Engineer: The target is a SAM-dependent methyltransferase from Treponema, possibly just one domain of it.

Target sequence: MGKNFSRNQKRENRNEADFYQTPYCLTKALLEYFSQKEIDLSNLYLDKIRIADYCCGKQAIGQVISSFLKEKNILNVFLLETDLNKGVDFLNIKKMGENKFHFGIQPEIGIMNPPFKLFNKWVEKCFEVFTVGFALLAPTTYLQGVSRFNKNGTGIFQNKDYPLTHVLTFNRYPMLSAELREDGKIETGMQALSWFIFQKGKPNITLHDWLDIDEYVLRKR

Starting minibinder sequence: MELIYQIGKNVTMTAIIKNGKMLPIVREKASDEPEDDTDEEIGEKIKEAQEDAEKKKKEYYAQ

Folding the sequences together gives this model.
């Protein structure tokens, strides 16, 4: 289990999939940021862009991506969603020939909420798999750590061919928005979260920016 | 318009078609039952479904 449980909920009333869903507002904020800023992941307007989520769970991220693409009329994009517990282990996916991966598909862009304890290994695998860039949701405190930045240049934030170009930090804990969709119960989030965005071949400069989560909240009322 | 293709036991493709464009979504769900086809064969079936969906899109907008 790679993410914090941001909901302290009665187990008898929820299926387990609800514990692991990425709140929709987090993905919506990322996609709106892409559309409003000039970063290479905004190349969603180009033909043949393939987006993959290899840890899709119940497709929370993929549902937001498809809804966003339909709303913006950006429909020359391919979306692949698969689940780790099928035996498809993202850290172990193999090439199926030159520049081809699972099902013979070569994705350009990854957007994922991986298990937090596997963040470093996930980033290293993403360097191999995605030809344009990727965004991973993770605790904001992961900006710190010798495994991620050190004097020997071996940290995951020190890959000069595939730099961390953006860190987008949410201004509050996100789970309050998701809980308002579930009849009268409010739960607080457990960690501050950021989108960590890596882009292949870009200058080694990291922009830190902020996202106002309340602008992206979907309410049931 | 949406077109739904059953590619394998655990793999589907949904093609969303709007304004002369197509968004294919391939989803592989978790299952204990193995596919009858190899990953390569599934990949070829996905390509065939995309071609079929493209043909149906062109027919729809050609009338």
């Amino acid at each position: 289990m790679g993410k914090n449980f941001s909901r302290n909920q009665k187990r008898e009333n929820r299926n387990e999939a609800d514990f692991y869903q990425t709140p929709y507002c987090l993905t919506k904020a990322l996609l709106e940021y892409f559309s409003q800023k000039e970063i290479d992941l905004s190349n969603l307007y180009l033909d043949k862009i393939r987006i993959a989520d290899y840890c899709c769970g119940k497709q929370a991220i993929g549902q937001v991506i498809s809804s966003f693409l339909k709303e913006k009329n950006i429909l020359n994009v391919f979306l692949l969603e698969t689940d780790l517990n099928k035996g498809v282990d993202f850290l172990n996916i193999k090439k199926m020939g030159e520049n081809k991966f699972h099902f013979g598909i070569q994705p350009e862009i990854g957007i994922m909420n991986p298990p937090f304890k596997l963040f470093n290994k996930w980033v290293e695998k993403c360097f191999e798999v995605f030809t344009v860039g990727f965004a991973l949701l993770a605790p904001t405190t992961y900006l710190q750590g010798v495994s991620r930045f050190n004097k020997n240049g071996t940290g995951i934030f020190q890959n000069k061919d595939y730099p961390l170009t953006h860190v987008l930090t949410f201004n509050r804990y996100p789970m309050l928005s998701a809980e308002l969709r579930e009849d009268g119960k409010i739960e607080t989030g457990m960690q501050a979260l950021s989108w960590f965005i890596f882009q292949k071949g870009k200058p080694n400069i990291t922009l830190h920016d902020w996202l106002d989560i309340d602008e992206y909240v979907l309410r049931k009322r | 318009m949406e077109l739904i293709y059953q590619i394998g036991k655990n793999v589907t493709m949904t093609a969303i078609i709007k304004n002369g464009k197509m968004l294919p979504i391939v989803r592989e769900k978790a299952s204990d039952e193995p596919e009858d086809d190899t990953d390569e064969e599934i990949g070829e079936k996905i390509k065939e479904a995309q071609e079929d969906a493209e043909k149906k899109k062109k027919e729809y907008y050609a009338q």

Analyst: All the structures and binding effects here come from computation, not measurement.

Engineer: The binder's K18, on its second strand, hydrogen-bonds to the backbone of target K70 and rests against L75. Is K18Q likely to make the binder stickier?

Analyst: Yes, likely stickier. Glutamine keeps those contacts and adds a hydrogen bond to target N73, plausibly because its amide can both donate and accept. Elsewhere, binder R27 gains a salt bridge with target E81. This becomes the best design so far.

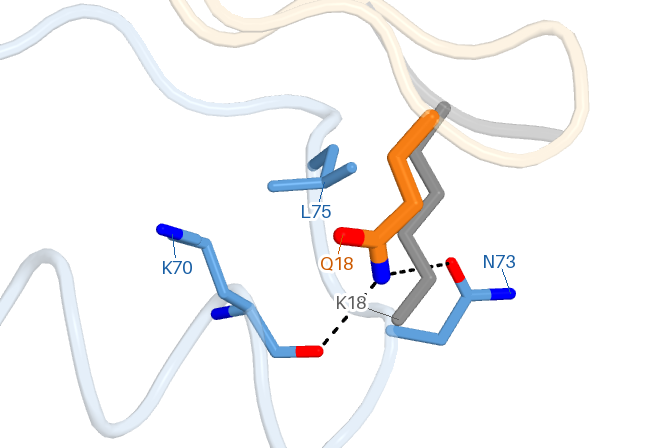
K18Q beside target K70, N73 and L75, with the old side chain gray, the new one orange and the target's residues blue. These views use one predicted model apiece and draw its polar contacts as dashes; the discussion ignores those that don't recur across predictions.

Engineer: On the binder's third strand, P24 touches target F78 and makes a backbone hydrogen bond with L79. Does P24V do anything to binding?

Analyst: Not really, it's predicted to be neutral. Valine supplies the backbone NH that proline lacks and adds a bond with target V77, but binder R27 stops packing against target E81. These effects may cancel, and P24 stays.

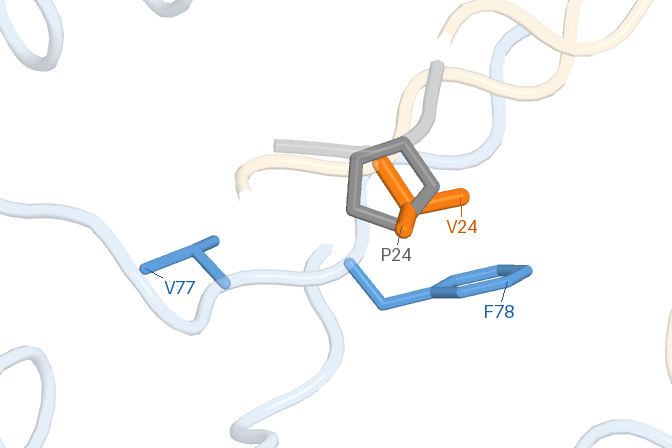
P24V with target V77 and F78.

Engineer: Q50, in the binder's helix, also leans on target F78. Does Q50Y compromise recognition?

Analyst: Yes, predicted recognition suffers. Tyrosine finds no lasting contact with the target, and binder K21 loses its hydrogen bond to the backbone of target N73. The ring may be too bulky to settle where glutamine does, so Q50 stays.

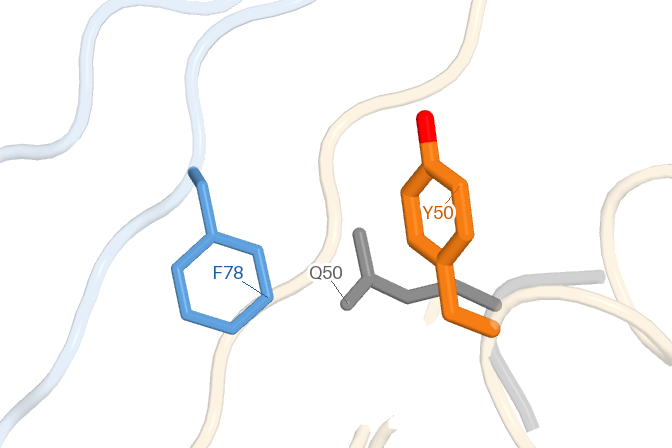
Q50Y near target F78.

Engineer: The binder's E28, on the third strand, pairs its backbone with target E81, hydrogen-bonds to T82 and H102, and touches T82, L84 and F103. Is E28Y a gain or a loss?

Analyst: Seemingly a large loss in predicted binding. Tyrosine keeps the backbone pairing and reaches target K86, but gives up L84 and the hydrogen bonds to T82 and H102. Ring contact apparently cannot replace those polar links.

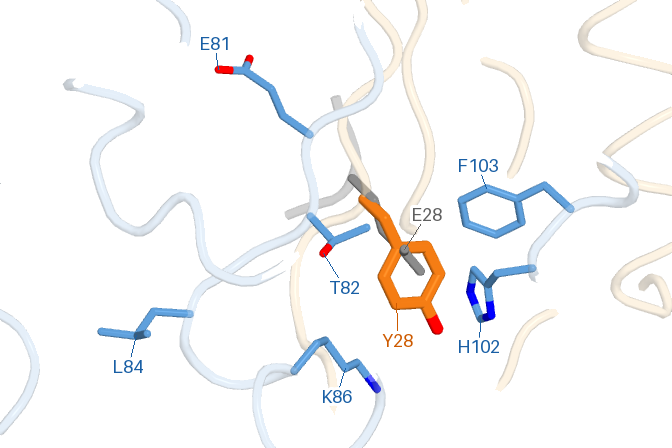
E28Y among target E81, T82, L84, K86, H102 and F103.

Engineer: On the same binder strand, L23 nestles against target S66, L69, L75 and V77. Is L23I likely to be stickier?

Analyst: No, likely far less sticky. Isoleucine holds on to L69 and L75 but loses S66 and V77. It is just as large and greasy as leucine but branches closer to the backbone, which suggests that shape matters in this patch.

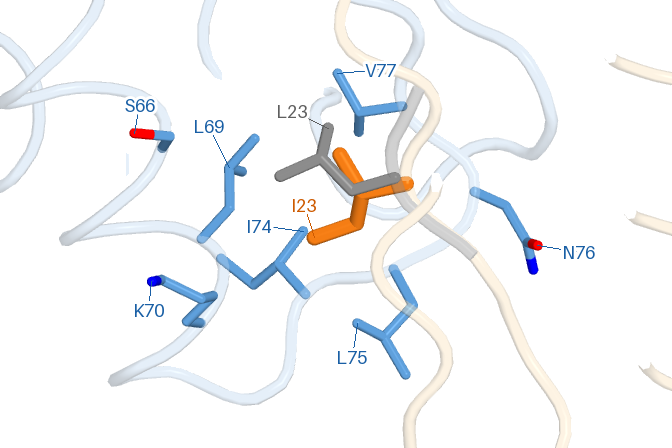
L23I with target S66, L69, L75 and V77.

Engineer: Does L23V, a smaller side chain against that same patch, do anything to binding?

Analyst: Yes, it weakens predicted binding greatly. Valine only grazes target L69, I74, L75 and V77, and is probably too short to fill the space.

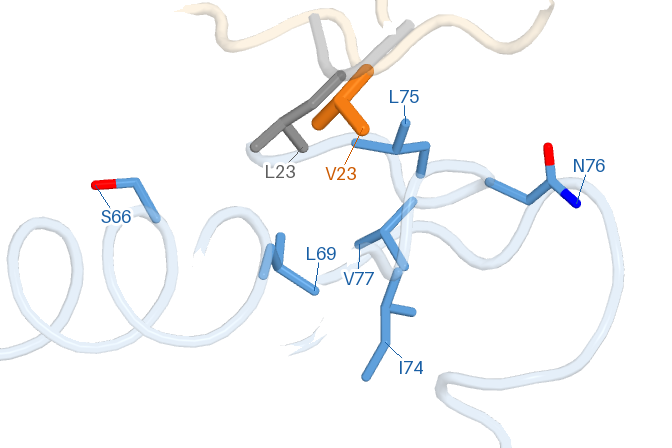
L23V with target L69, I74, L75 and V77.

Engineer: Back at binder E28, which hydrogen-bonds to target T82 and H102, does E28Q compromise recognition?

Analyst: Yes, severely in the prediction, which cannot place this binder with confidence. Glutamine has nearly glutamate's shape, so the negative charge may matter, though there are no reliable contacts to confirm that.

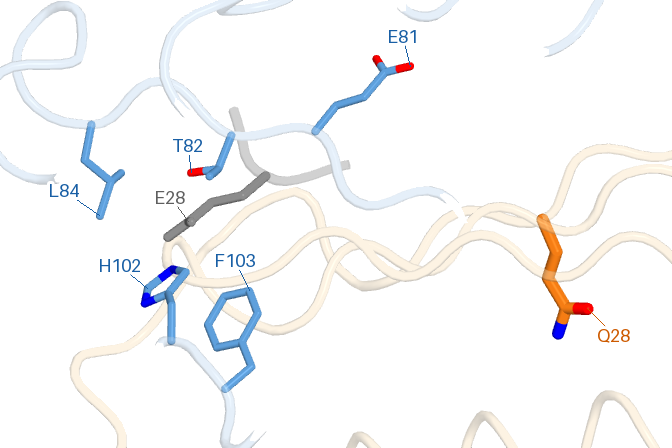
E28Q laid onto the earlier design's pose, with target E81, T82, L84, H102 and F103.

Engineer: L23K puts a charge where the binder's leucine meets target L69, L75 and V77. Gain or loss?

Analyst: A large predicted loss. The binder adopts a different pose, in which lysine has no stable target contact. Burying a charge among those nonpolar residues would be costly, which may explain the move.

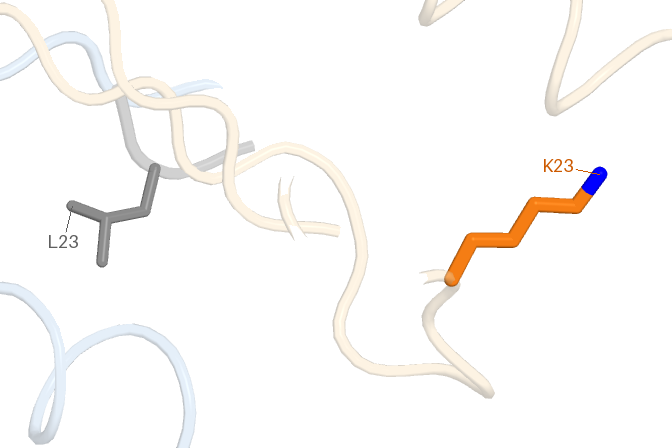
L23K with the old binder laid onto the new pose, and no target residue close enough to be drawn.

Engineer: D39, in the binder's helix, touches target M96 and F103 and hydrogen-bonds to H102. Is D39S likely to be stickier?

Analyst: No, likely unchanged. Serine still touches M96 and trades the H102 bond for one to the F103 backbone, so another small polar residue seems able to serve here. The best design so far keeps D39.

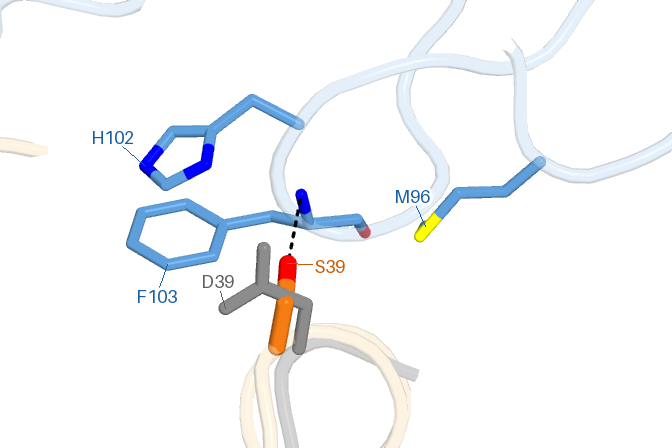
D39S with target M96, H102 and F103.

Engineer: The binder's I25, in the third strand, lies against target L79. Does I25L affect binding?

Analyst: Yes, it's predicted to weaken it sharply, and no trustworthy pose emerges. Isoleucine's branching near the backbone favors an extended strand, so leucine may support the pairing less well, but that is a guess.

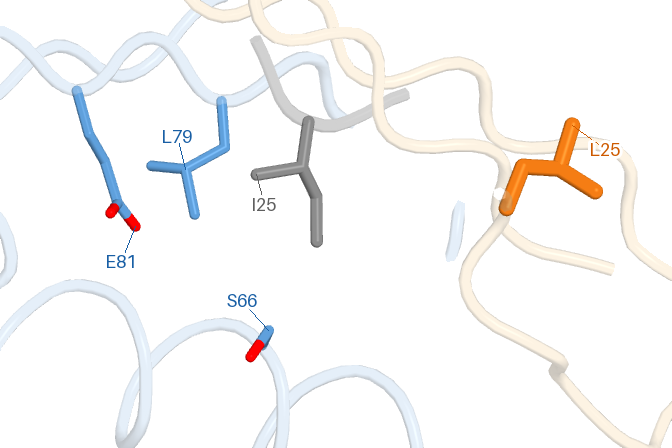
I25L laid onto the earlier design's pose, with target S66, L79 and E81.

Engineer: Earlier in that strand, binder K21 hydrogen-bonds to the backbone of target N73 and rests on L75. Does K21M compromise recognition?

Analyst: Yes, predicted recognition falls steeply, leaving the binder's placement uncertain. Methionine offers a similarly long chain without the charged, hydrogen-bonding tip, which this spot may need.

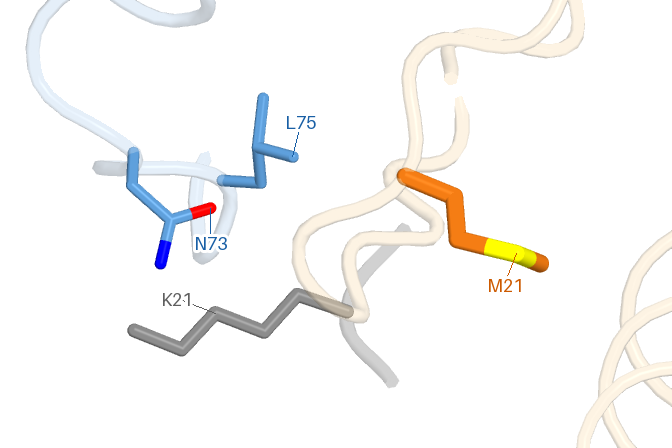
K21M laid onto the earlier design's pose, with target N73 and L75.

Engineer: R27, also in the binder's third strand, packs against target E81 and forms a salt bridge with it. Is R27V a gain or a loss?

Analyst: Seemingly a large loss, with no dependable complex predicted. Valine suits strands, but it is short and nonpolar, and probably a poor neighbor for the acidic E81.

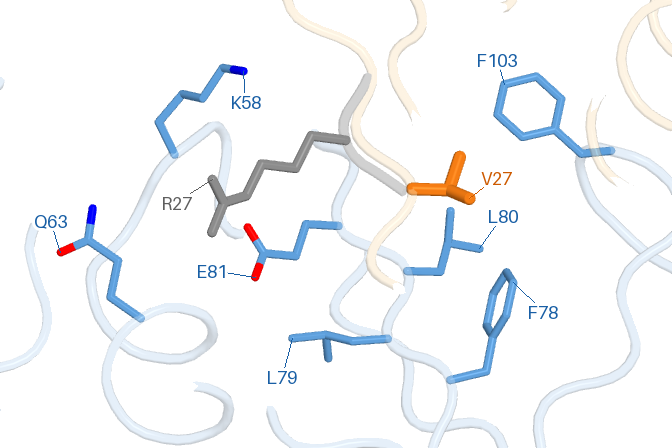
R27V laid onto the earlier design's pose, with nearby target residues including K58, Q63 and E81.

Engineer: Is R27H, replacing that same partner of target E81, likely to be stickier?

Analyst: Yes, likely stickier. The salt bridge goes, but histidine packs against both target Q59 and E81, while binder K21 gains contact with target N76. A polar ring that fits here seems to be worth more than the charge pair. The best design so far now carries K18Q and R27H.

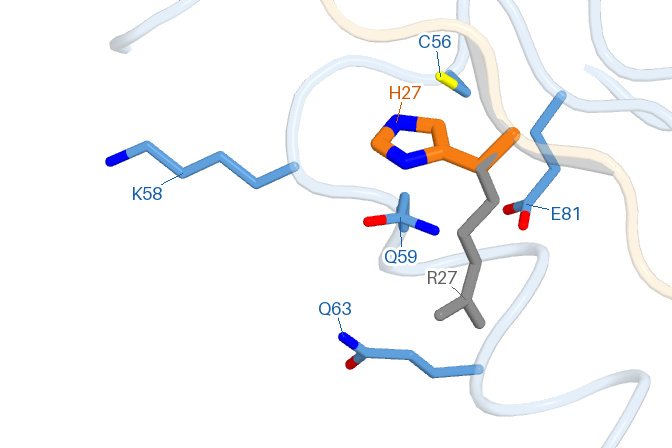
R27H with nearby target residues including Q59 and E81.

Engineer: V11, on the binder's second strand, touches target F103. Does V11F do anything to binding?

Analyst: Yes, it weakens modelled binding greatly, and the binder has no convincing placement. Binder E28, D39, I42 and I46 already gather around that target residue, so there may be no room for another ring.

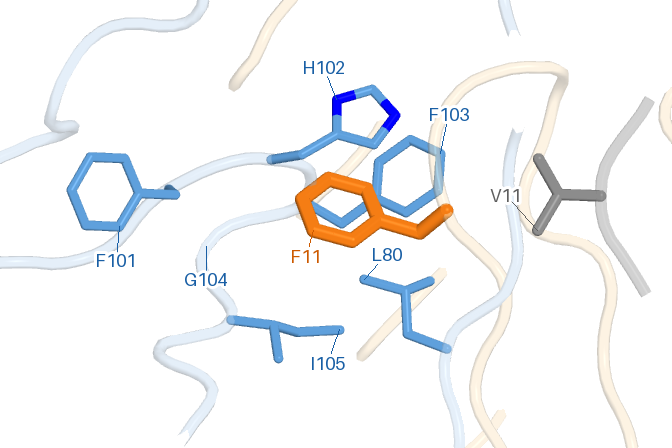
V11F laid onto the earlier design's pose, with target L80, F101, H102 and F103.

Engineer: Binder E28 still hydrogen-bonds to target T82 and H102. Does E28H compromise recognition?

Analyst: Yes, heavily in the prediction. Histidine keeps the H102 bond and the packing, and even adds backbone pairing with target D83. But the T82 bond and the negative charge go, as do the bonds from binder Q18 to target N73 and binder D39 to target H102. Those losses apparently outweigh the additions.

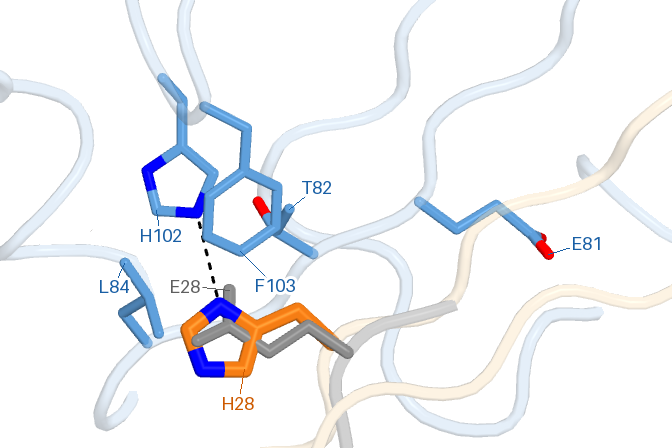
E28H with target E81, T82, L84, H102 and F103.

Engineer: And E28F, where the binder's glutamate also touches target L84 and F103: gain or loss?

Analyst: A large predicted loss. Phenylalanine contacts target L80, T82, K86 and F103 and keeps the backbone pairing, but its ring cannot make the bonds to T82 and H102. As with tyrosine, packing seems a poor substitute.

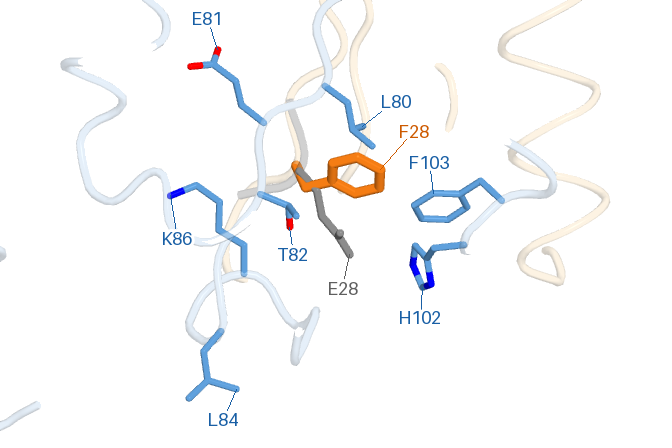
E28F with target L80, E81, T82, K86, H102 and F103.

Engineer: E28D keeps the binder's charge beside target T82 and H102 on a shorter side chain. Is it likely to be stickier?

Analyst: No, likely far less sticky. Aspartate still bonds to H102 but loses the T82 hydrogen bond and the L84 contact, and binder D39 loses its own bond to H102. Taken with E28Q, this suggests the site needs both glutamate's charge and its reach.

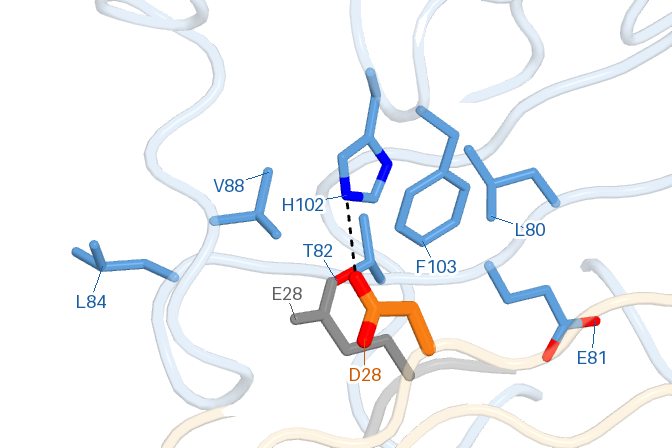
E28D with target E81, T82, L84, H102 and F103.

Engineer: Binder P24 still touches target F78 and pairs with L79. With R27H in place, does P24V do anything to binding?

Analyst: Yes, it strengthens predicted binding, and the change is kept. Valine again adds the backbone bond with target V77 while retaining F78 and L79, though binder L23 loses contact with target L69. This time position 27 keeps its packing on target E81, which may let the fuller strand pairing pay off. A neutral change can be worth retrying once its neighbors change.

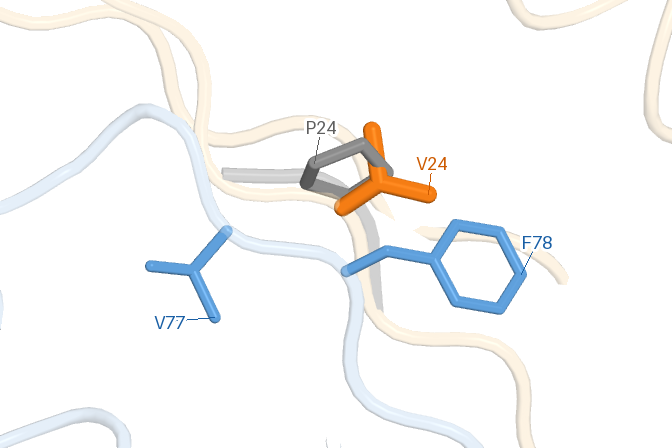
P24V in the design carrying R27H, with target V77 and F78.

Engineer: Which design is best overall?

Analyst: The one combining K18Q, P24V and R27H. It is predicted to bind far better than the start, with a confidently modelled interface.

Final sequence: MELIYQIGKNVTMTAIIQNGKMLVIVHEKASDEPEDDTDEEIGEKIKEAQEDAEKKKKEYYAQ

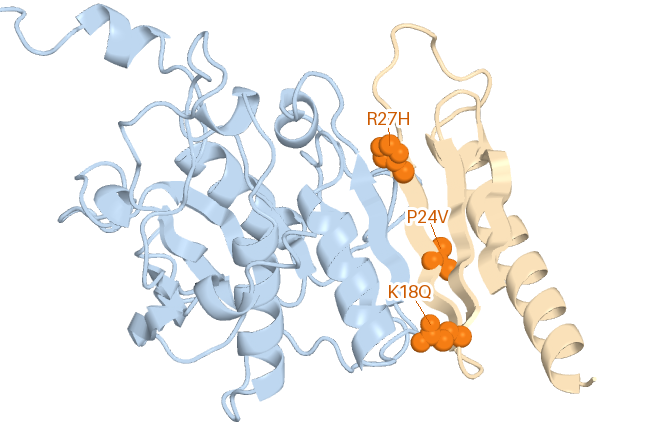
The whole final complex, with the target pale blue, the binder pale orange and the side chains that differ from the start as orange spheres.

Engineer: What does this target want from a binder?

Analyst: The predictions favor a strand that pairs backbone to backbone with the target from L75 to E81, using binder L23, V24, V26 and E28. Along it, they favor leucine at 23 for the patch around target L75 and V77, isoleucine at 25 against target L79, and valine at 24 when histidine at 27 meets target Q59 and E81. Position 28 wants glutamate, as every replacement that yields a confident pose loses the bond to target T82.

Near target N73, they favor hydrogen-bonding side chains, with glutamine at binder 18 and lysine at 21. Binder V11, I42, I46 and Q50 cover target F78 and F103, while binder position 39 accepts aspartate or serine.

They argue against aromatic rings at binder 11, 28 and 50, a charge at 23, and the nonpolar replacements tried at 21 and 27. Even close substitutions such as L23I, I25L and E28D bring large predicted losses, so shape and reach seem to matter as much as chemical class.